Mutating a minibinder against a Rhizoctonia solani inhibitor I9 domain

A tryptophan at the very end of the target chain offers a broad aromatic ring for a binder to gather around. The target is an inhibitor I9 domain-containing protein from Rhizoctonia solani, and the rest of the site combines hydrophobic side chains on its strands with a short helix and several charged residues. The binder is a 68-residue miniprotein with three helices. All structures and effects on binding described here are computed, not measured.

Target sequence: MSNTSSAPIFLASHNAIPNKYLVRLNDDADVSSHLNWLQQRPNDGLSKVEVTNKFKSINGYGAELGGPVLNELANRPEVKTIAQDRQADW

Starting binder sequence: ENRLYNYLLTFVMLFADEPDARTKMKEFIRELKEQAPDALKEEDRGLSDDEIVEKYFERAVEAVERER

Predicted complex (target, then binder):
Amino acid sequence: MSNTSSAPIFLASHNAIPNKYLVRLNDDADVSSHLNWLQQRPNDGLSKVEVTNKFKSINGYGAELGGPVLNELANRPEVKTIAQDRQADW
Amino acid sequence: ENRLYNYLLTFVMLFADEPDARTKMKEFIRELKEQAPDALKEEDRGLSDDEIVEKYFERAVEAVERER
């Protein structure tokens, strides 16, 4: 009945910071439960996961993530949007 | 390296079209300052969270819209 859909990932087109992202969850999602899942993932040596910040204001977090993890995150039903960090020139 | 300014750009990618984006940016700035006490450049030290939003919100929106 229901179909899965991937959360949009907004990559930086300029001054991208490799592997750094903000992840926004749906407003009704529990960030701590989501992070517990993320941190229990098997480490295959290719998938970097390092959560750097938690933010209540966005119902989400900042993290360093390898590319394979990024696609897995986008497929999670509680993940609303992902955006890559970029270096400000200010 | 003041990562607050990098995060403001990324925040706007997530929230620019939300009606409460400025309010959420203020809360986001507060959280960043709590997590990184030296988050601000010298020129911005002493500004309130509201003043930081007023100084940077439209600038951040314009910057990311040029990337899209």

In the starting model, binder helix 1 lies across target Leu22, Ile58 and Ala83. Helix 2 meets the target from Asn53 to Ile58, and helices 1 and 3 both touch its terminal tryptophan, Trp90.

Variant 1. Binder Arg59, which rests against target Trp90 from helix 3, is mutated to Lys. Binding is expected to stay about the same, so the starting design is kept. Lysine also lies against the ring, suggesting that either long, positively charged side chain can supply this contact.

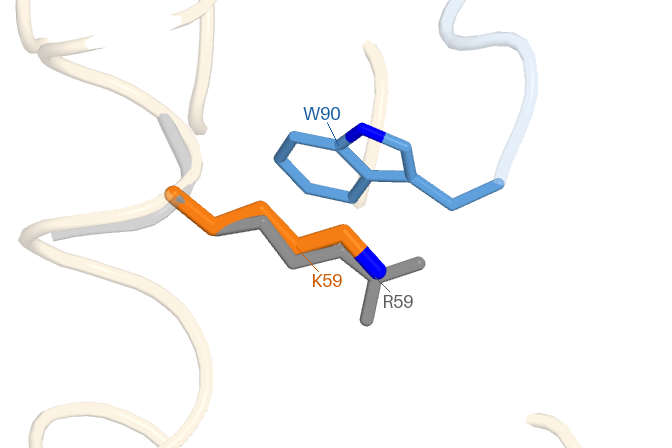
Arg59 to Lys beside target Trp90, with the old side chain in gray, the new one in orange and the target in blue. Each close-up shows one of several predicted models, with close polar atoms joined by dashes; the text follows the consensus of the predictions, so the two can differ.

Variant 2. Two mutations come together on binder helix 1, Phe11 to Leu and Phe15 to His. Both original rings contact target Ile58, and Phe15 also meets target Arg24. The pair is expected to hurt binding badly. Leu11 only grazes target Leu22 and Ile58, while His15 keeps both neighbours and adds a hydrogen bond to Arg24. Binder Phe28 loses Ile58, and binder Lys24 comes near the like-charged target Arg24. Thinner hydrophobic cover over Ile58 is a plausible cause, though neither mutation can be blamed alone.

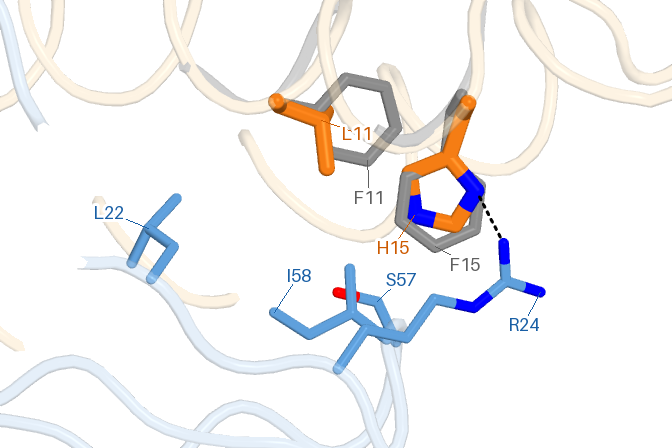
Phe11 to Leu and Phe15 to His, with target Leu22, Arg24, Ser57 and Ile58.

Variant 3. The mutation is Tyr7 to His, on binder helix 1. The tyrosine touches target Leu22, Phe55 and Asp85 and forms a hydrogen bond with Asn53. Little change in binding is expected. Histidine trades those contacts for a hydrogen bond to Asp85, and binder Glu67 settles against target Arg86. The gains may roughly balance the losses.

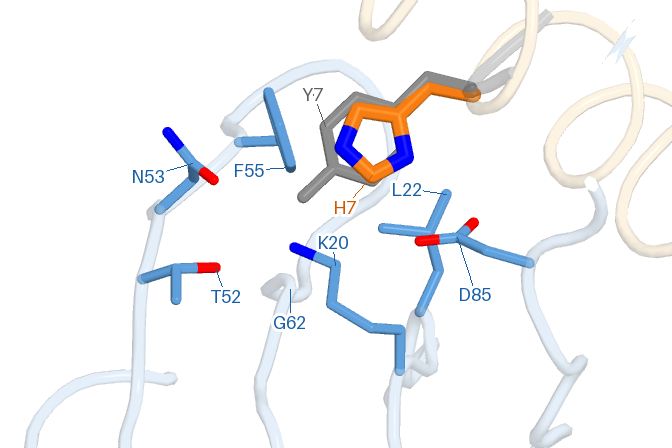
Tyr7 to His among target residues including Leu22, Asn53, Phe55 and Asp85.

Variant 4. Again from the starting design, Tyr7 to Lys replaces the binder ring that lies on target Leu22, Phe55 and Asp85. This variant is expected to be neither a stronger nor a weaker binder. Lysine reaches along Leu22 and forms a salt bridge with Asp85, but also approaches the positive target Lys20. Attraction and repulsion may cancel, which is why a new charge must be judged against all its neighbours.

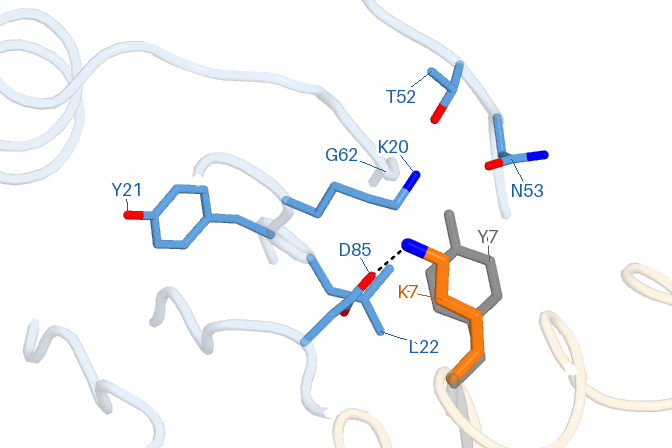
Tyr7 to Lys near target Lys20, Leu22, Asn53 and Asp85.

Variant 5. Glu67 to Asp shortens an acid on binder helix 3 that touches target His14 and pairs with target Arg86. Predicted binding holds steady. Aspartate retains the salt bridge and forms hydrogen bonds to His14 and, through its backbone, to target Ser13. Extra surface hydrogen bonds may earn little because they replace bonds to water.

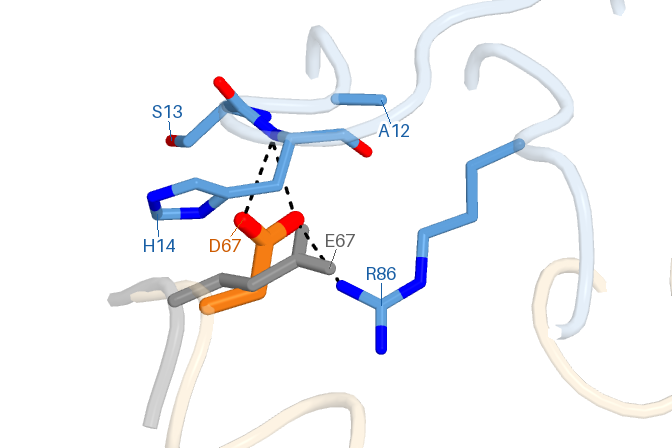
Glu67 to Asp, with target Ala12, Ser13, His14 and Arg86.

Variant 6. Binder helix 2 receives Glu31 to Lys and Gln35 to Lys. Glu31 lies against target Phe55 and Lys56 and forms hydrogen bonds to the backbone of Lys56 and Ser57 and to the Ser57 side chain. Gln35 bonds to target Asn53 and the backbone of Lys54. The result is expected to be a much weaker binder. Neither lysine holds a lasting contact, and binder Tyr7 slips from target Leu22 and Asp85. An acid can accept hydrogen bonds from backbone NH groups at the start of the target's short helix, whereas lysine cannot. That may be part of the explanation, but the two mutations are not separated.

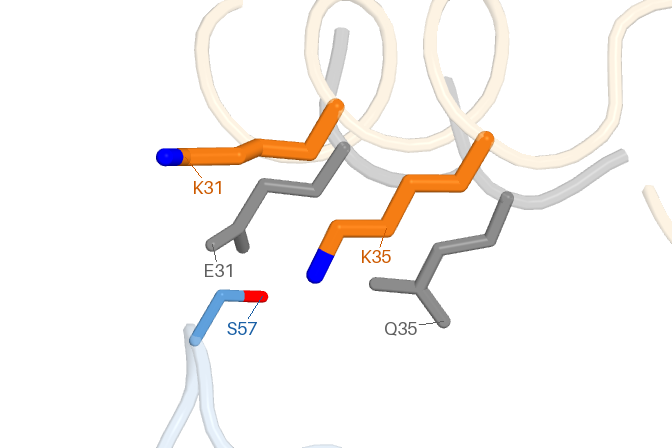
Glu31 to Lys and Gln35 to Lys near target Ser57, with the old binder laid onto the new pose.

Variant 7. Glu31 to Tyr is paired with Lys41 to Val. Binder Glu31 bonds to target Lys56 and Ser57, while binder Lys41 reaches from a loop to the backbone of target Trp90. Together the mutations are expected to hurt greatly. Tyr31 lies on target Lys54 and Phe55 and bonds to the Lys54 backbone, and Val41 finds no stable partner. The bonds to the short helix are again missing, a likely cost, although losing the Trp90 bond could contribute.

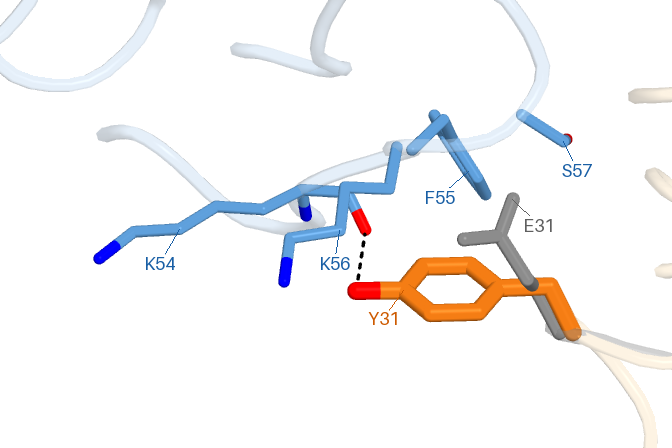
Glu31 to Tyr beside target Lys54, Phe55, Lys56 and Ser57.

Variant 8. Thr10 to Asp puts a charge on binder helix 1, where threonine contacts target Leu22 and Ala83 and forms a hydrogen bond with Asp85. No appreciable effect on binding is expected. Aspartate keeps those neighbours, loses the hydrogen bond and gains a salt bridge with target Arg86. Sitting next to the negative Asp85 probably offsets that gain.

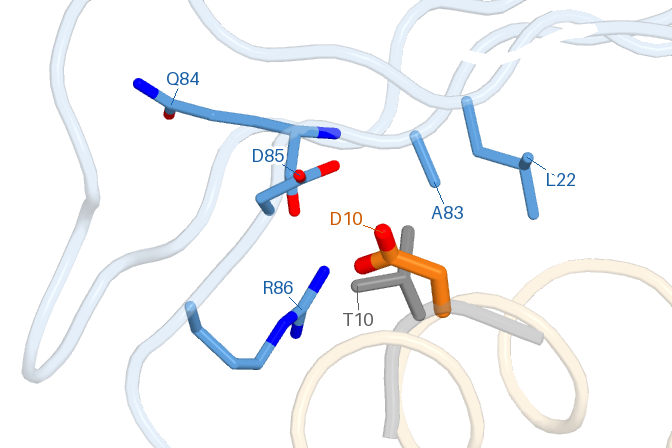
Thr10 to Asp, with target Leu22, Ala83, Asp85 and Arg86.

Variant 9. Binder Tyr56, which leans on target Trp90 from helix 3, is mutated to Met. This variant is expected to be a weaker binder. Methionine still touches Trp90, and binder Arg3 now sits near the like-charged target Lys20. A flexible chain may support the tryptophan less well than a flat, rigid ring does.

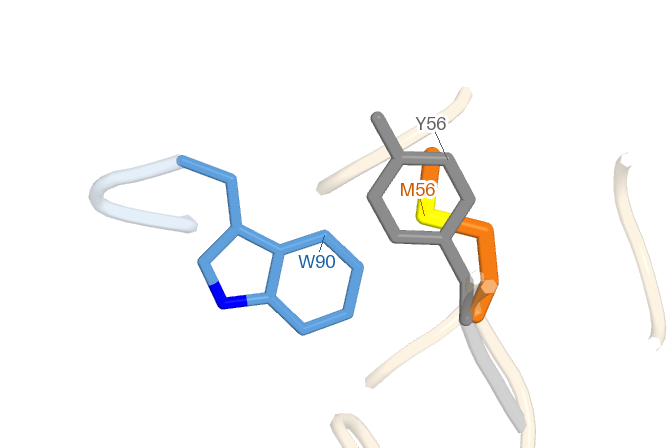
Tyr56 to Met next to target Trp90.

Variant 10. Leu14 to Phe enlarges a side chain on binder helix 1 that sits on the target's strands at Leu22, Thr81 and Ala83. The mutation is expected to hurt. Phenylalanine keeps those contacts and also reaches target Arg24 and Ile82, so the contacts alone do not explain the loss. The ring may fit this surface less comfortably than leucine.

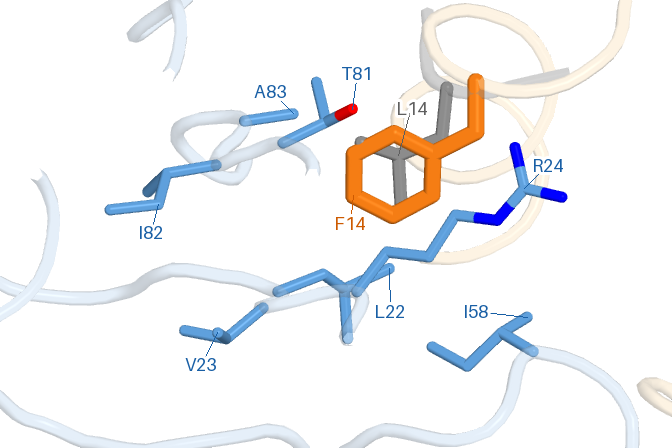
Leu14 to Phe over target Leu22, Arg24, Thr81, Ile82 and Ala83.

Variant 11. Leu9 to Ile and Glu31 to Asp are made together. Binder Leu9 touches target Arg86, Ala88 and Trp90, and binder Glu31 bonds to target Lys56 and Ser57. The pair is expected to help, and this becomes the best design so far. Ile9 contacts only Arg86, while Asp31 preserves the hydrogen bonds to the short helix. Binder Tyr5 gains target Ala88 and binder Gln35 gains target Phe55, but binder Tyr7 loses its bond to target Asn53. A shorter acid may hold the same bonds with less flexibility to give up, though either mutation could be responsible.

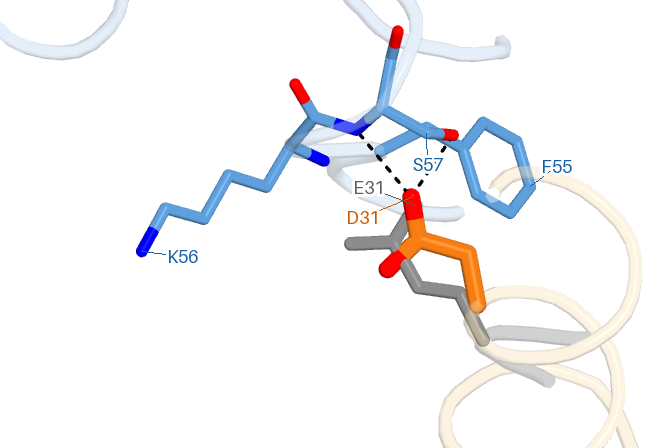
Glu31 to Asp beside target Phe55, Lys56 and Ser57.

Variant 12. With Ile9 and Asp31 carried forward, binder helix 3 takes Ala63 to Val and Glu67 to Asp. Ala63 has no consistent target contact, and Glu67 pairs with target Arg86. The variant is expected to bind about as well as the best design so far, and is not kept. Val63 brushes Arg86, while Asp67 keeps the salt bridge and bonds to target Ser13 and His14. As in variant 5, these extra bonds come with no evident net gain.

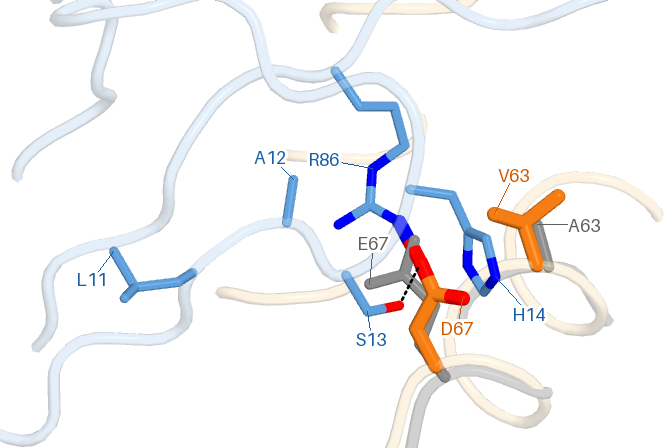
Ala63 to Val and Glu67 to Asp near target Ser13, His14 and Arg86.

Variant 13. Ala63 to Val is now made alone, replacing a binder methyl group that has no regular partner on the target. This is expected to be a stronger binder, and Val63 joins the best design so far. Valine makes only glancing contact with target Arg86, which hardly explains the gain, though it might steady helix 3. Comparison with variant 12 suggests that Asp67 offsets the benefit in this setting.

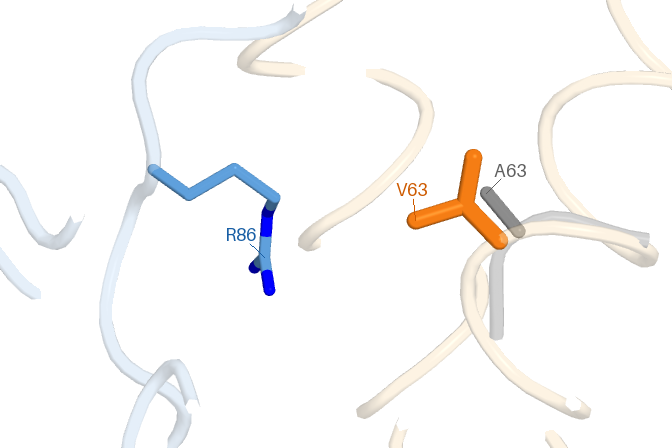
Ala63 to Val beside target Arg86.

Variant 14. Lys41 to Arg alters a binder loop residue that, in the best design so far, no longer holds on to the target. Expected binding is essentially unchanged, so lysine stays. Arginine bonds to the backbone of target Trp90, and binder Asn2 also comes against that residue. A bond between a loop and a chain end may be too mobile to add much.

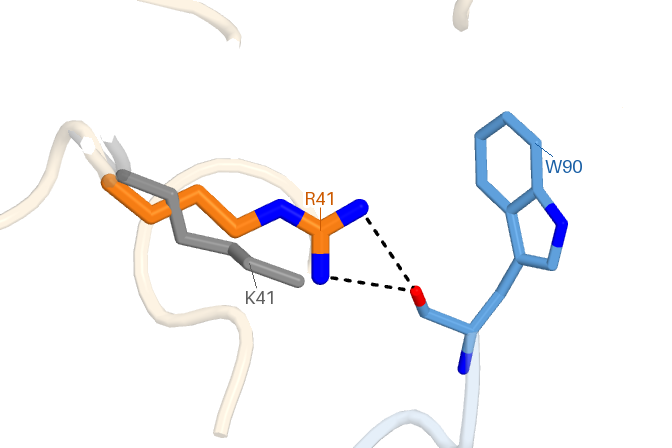
Lys41 to Arg near target Trp90.

Variant 15. Tyr7 to His returns, now in the binder carrying Ile9, Asp31 and Val63, where the tyrosine rests on target Leu22 and Phe55. It is expected to hurt severely. Histidine keeps Leu22 and bonds to target Asp85, but loses Phe55. Other contacts shift too, with binder Asp31 no longer lying snugly against target Ser57. The same mutation is neutral in variant 3, so the intervening mutations seem to make the interface more dependent on tyrosine, for reasons the contacts leave unclear.

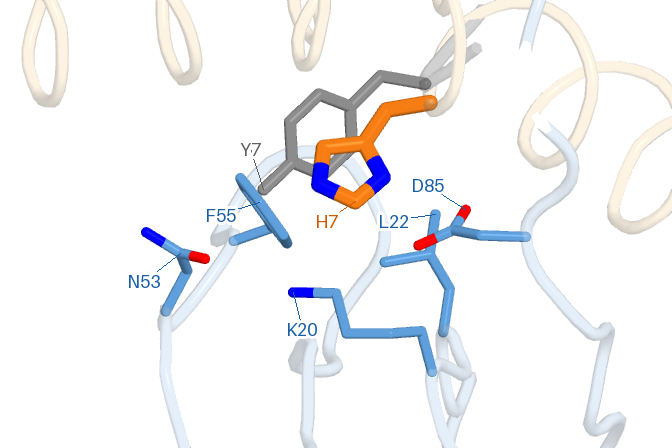
Tyr7 to His, with target Lys20, Leu22, Asn53, Phe55 and Asp85.

Variant 16. Phe15 to Ala replaces the ring on binder helix 1 that contacts target Arg24 and Ile58. A far weaker binder is expected. Alanine scarcely reaches Arg24, and both this position and binder Phe28 lose Ile58. Echoing variant 2, this suggests that the ring helps hold a hydrophobic cluster together over Ile58.

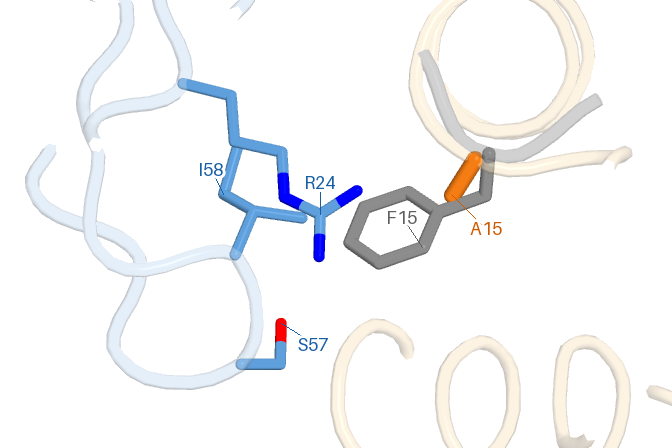
Phe15 to Ala beside target Arg24, Ser57 and Ile58.

Variant 17. Binder Ala36, in the loop after helix 2, lightly touches target Asn53 and is mutated to Leu. The mutation is expected to hurt a great deal. Leucine makes no persistent target contact. Binder Tyr7 regains its bond to Asn53, but binder Leu14 loses a backbone bond to target Arg24, and binder Asp31 sits less closely on target Ser57. These scattered changes suggest that the bulkier residue disturbs the loop and shifts how the binder sits.

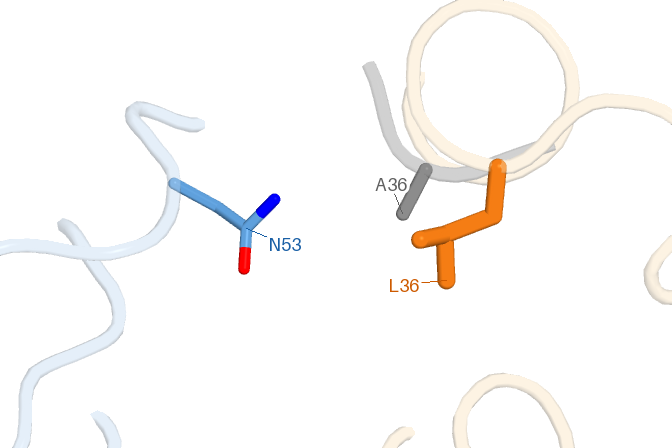
Ala36 to Leu near target Asn53.

The best design overall is variant 13, which carries Leu9 to Ile, Glu31 to Asp and Ala63 to Val. It is expected to be a stronger binder than the starting design, and its interface is predicted with confidence.

Final binder sequence: ENRLYNYLITFVMLFADEPDARTKMKEFIRDLKEQAPDALKEEDRGLSDDEIVEKYFERAVEVVERER

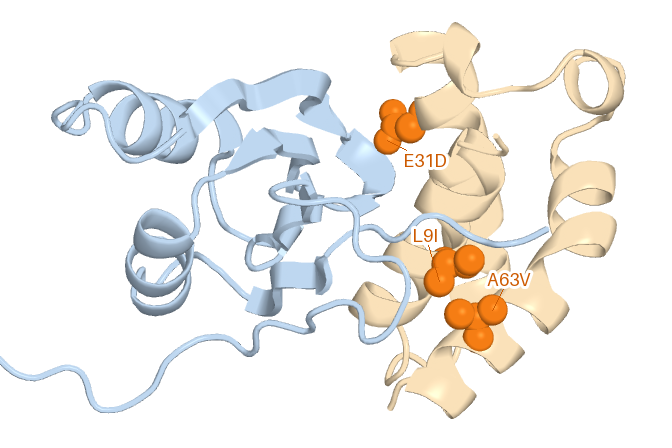
The whole final complex, with the target in pale blue, the binder in pale orange and the mutated binder side chains Ile9, Asp31 and Val63 as orange spheres.

The predictions favor a binder that covers target Leu22, Phe55 and Ile58 with well-fitted, largely hydrophobic side chains: tyrosine at binder position 7, leucine at 14, and a phenylalanine cluster at 11, 15 and 28, of which only Phe15 is tested alone. They also favor an aromatic ring at binder position 56 against target Trp90, and valine at 63. An acid at binder position 31 appears to suit target Lys56 and Ser57, with Asp31 alongside Ile9 faring best. The charged binder positions 41, 59 and 67 tolerate single swaps that keep their charge, but gain little from added hydrogen bonds.

The changes to avoid in the binder, by these predictions, are shrinking Phe15, enlarging Leu14 or Ala36, and putting lysines at both 31 and 35. Histidine at position 7 is tolerated in the starting design, but once Ile9, Asp31 and Val63 are present, the predictions strongly favor keeping the tyrosine.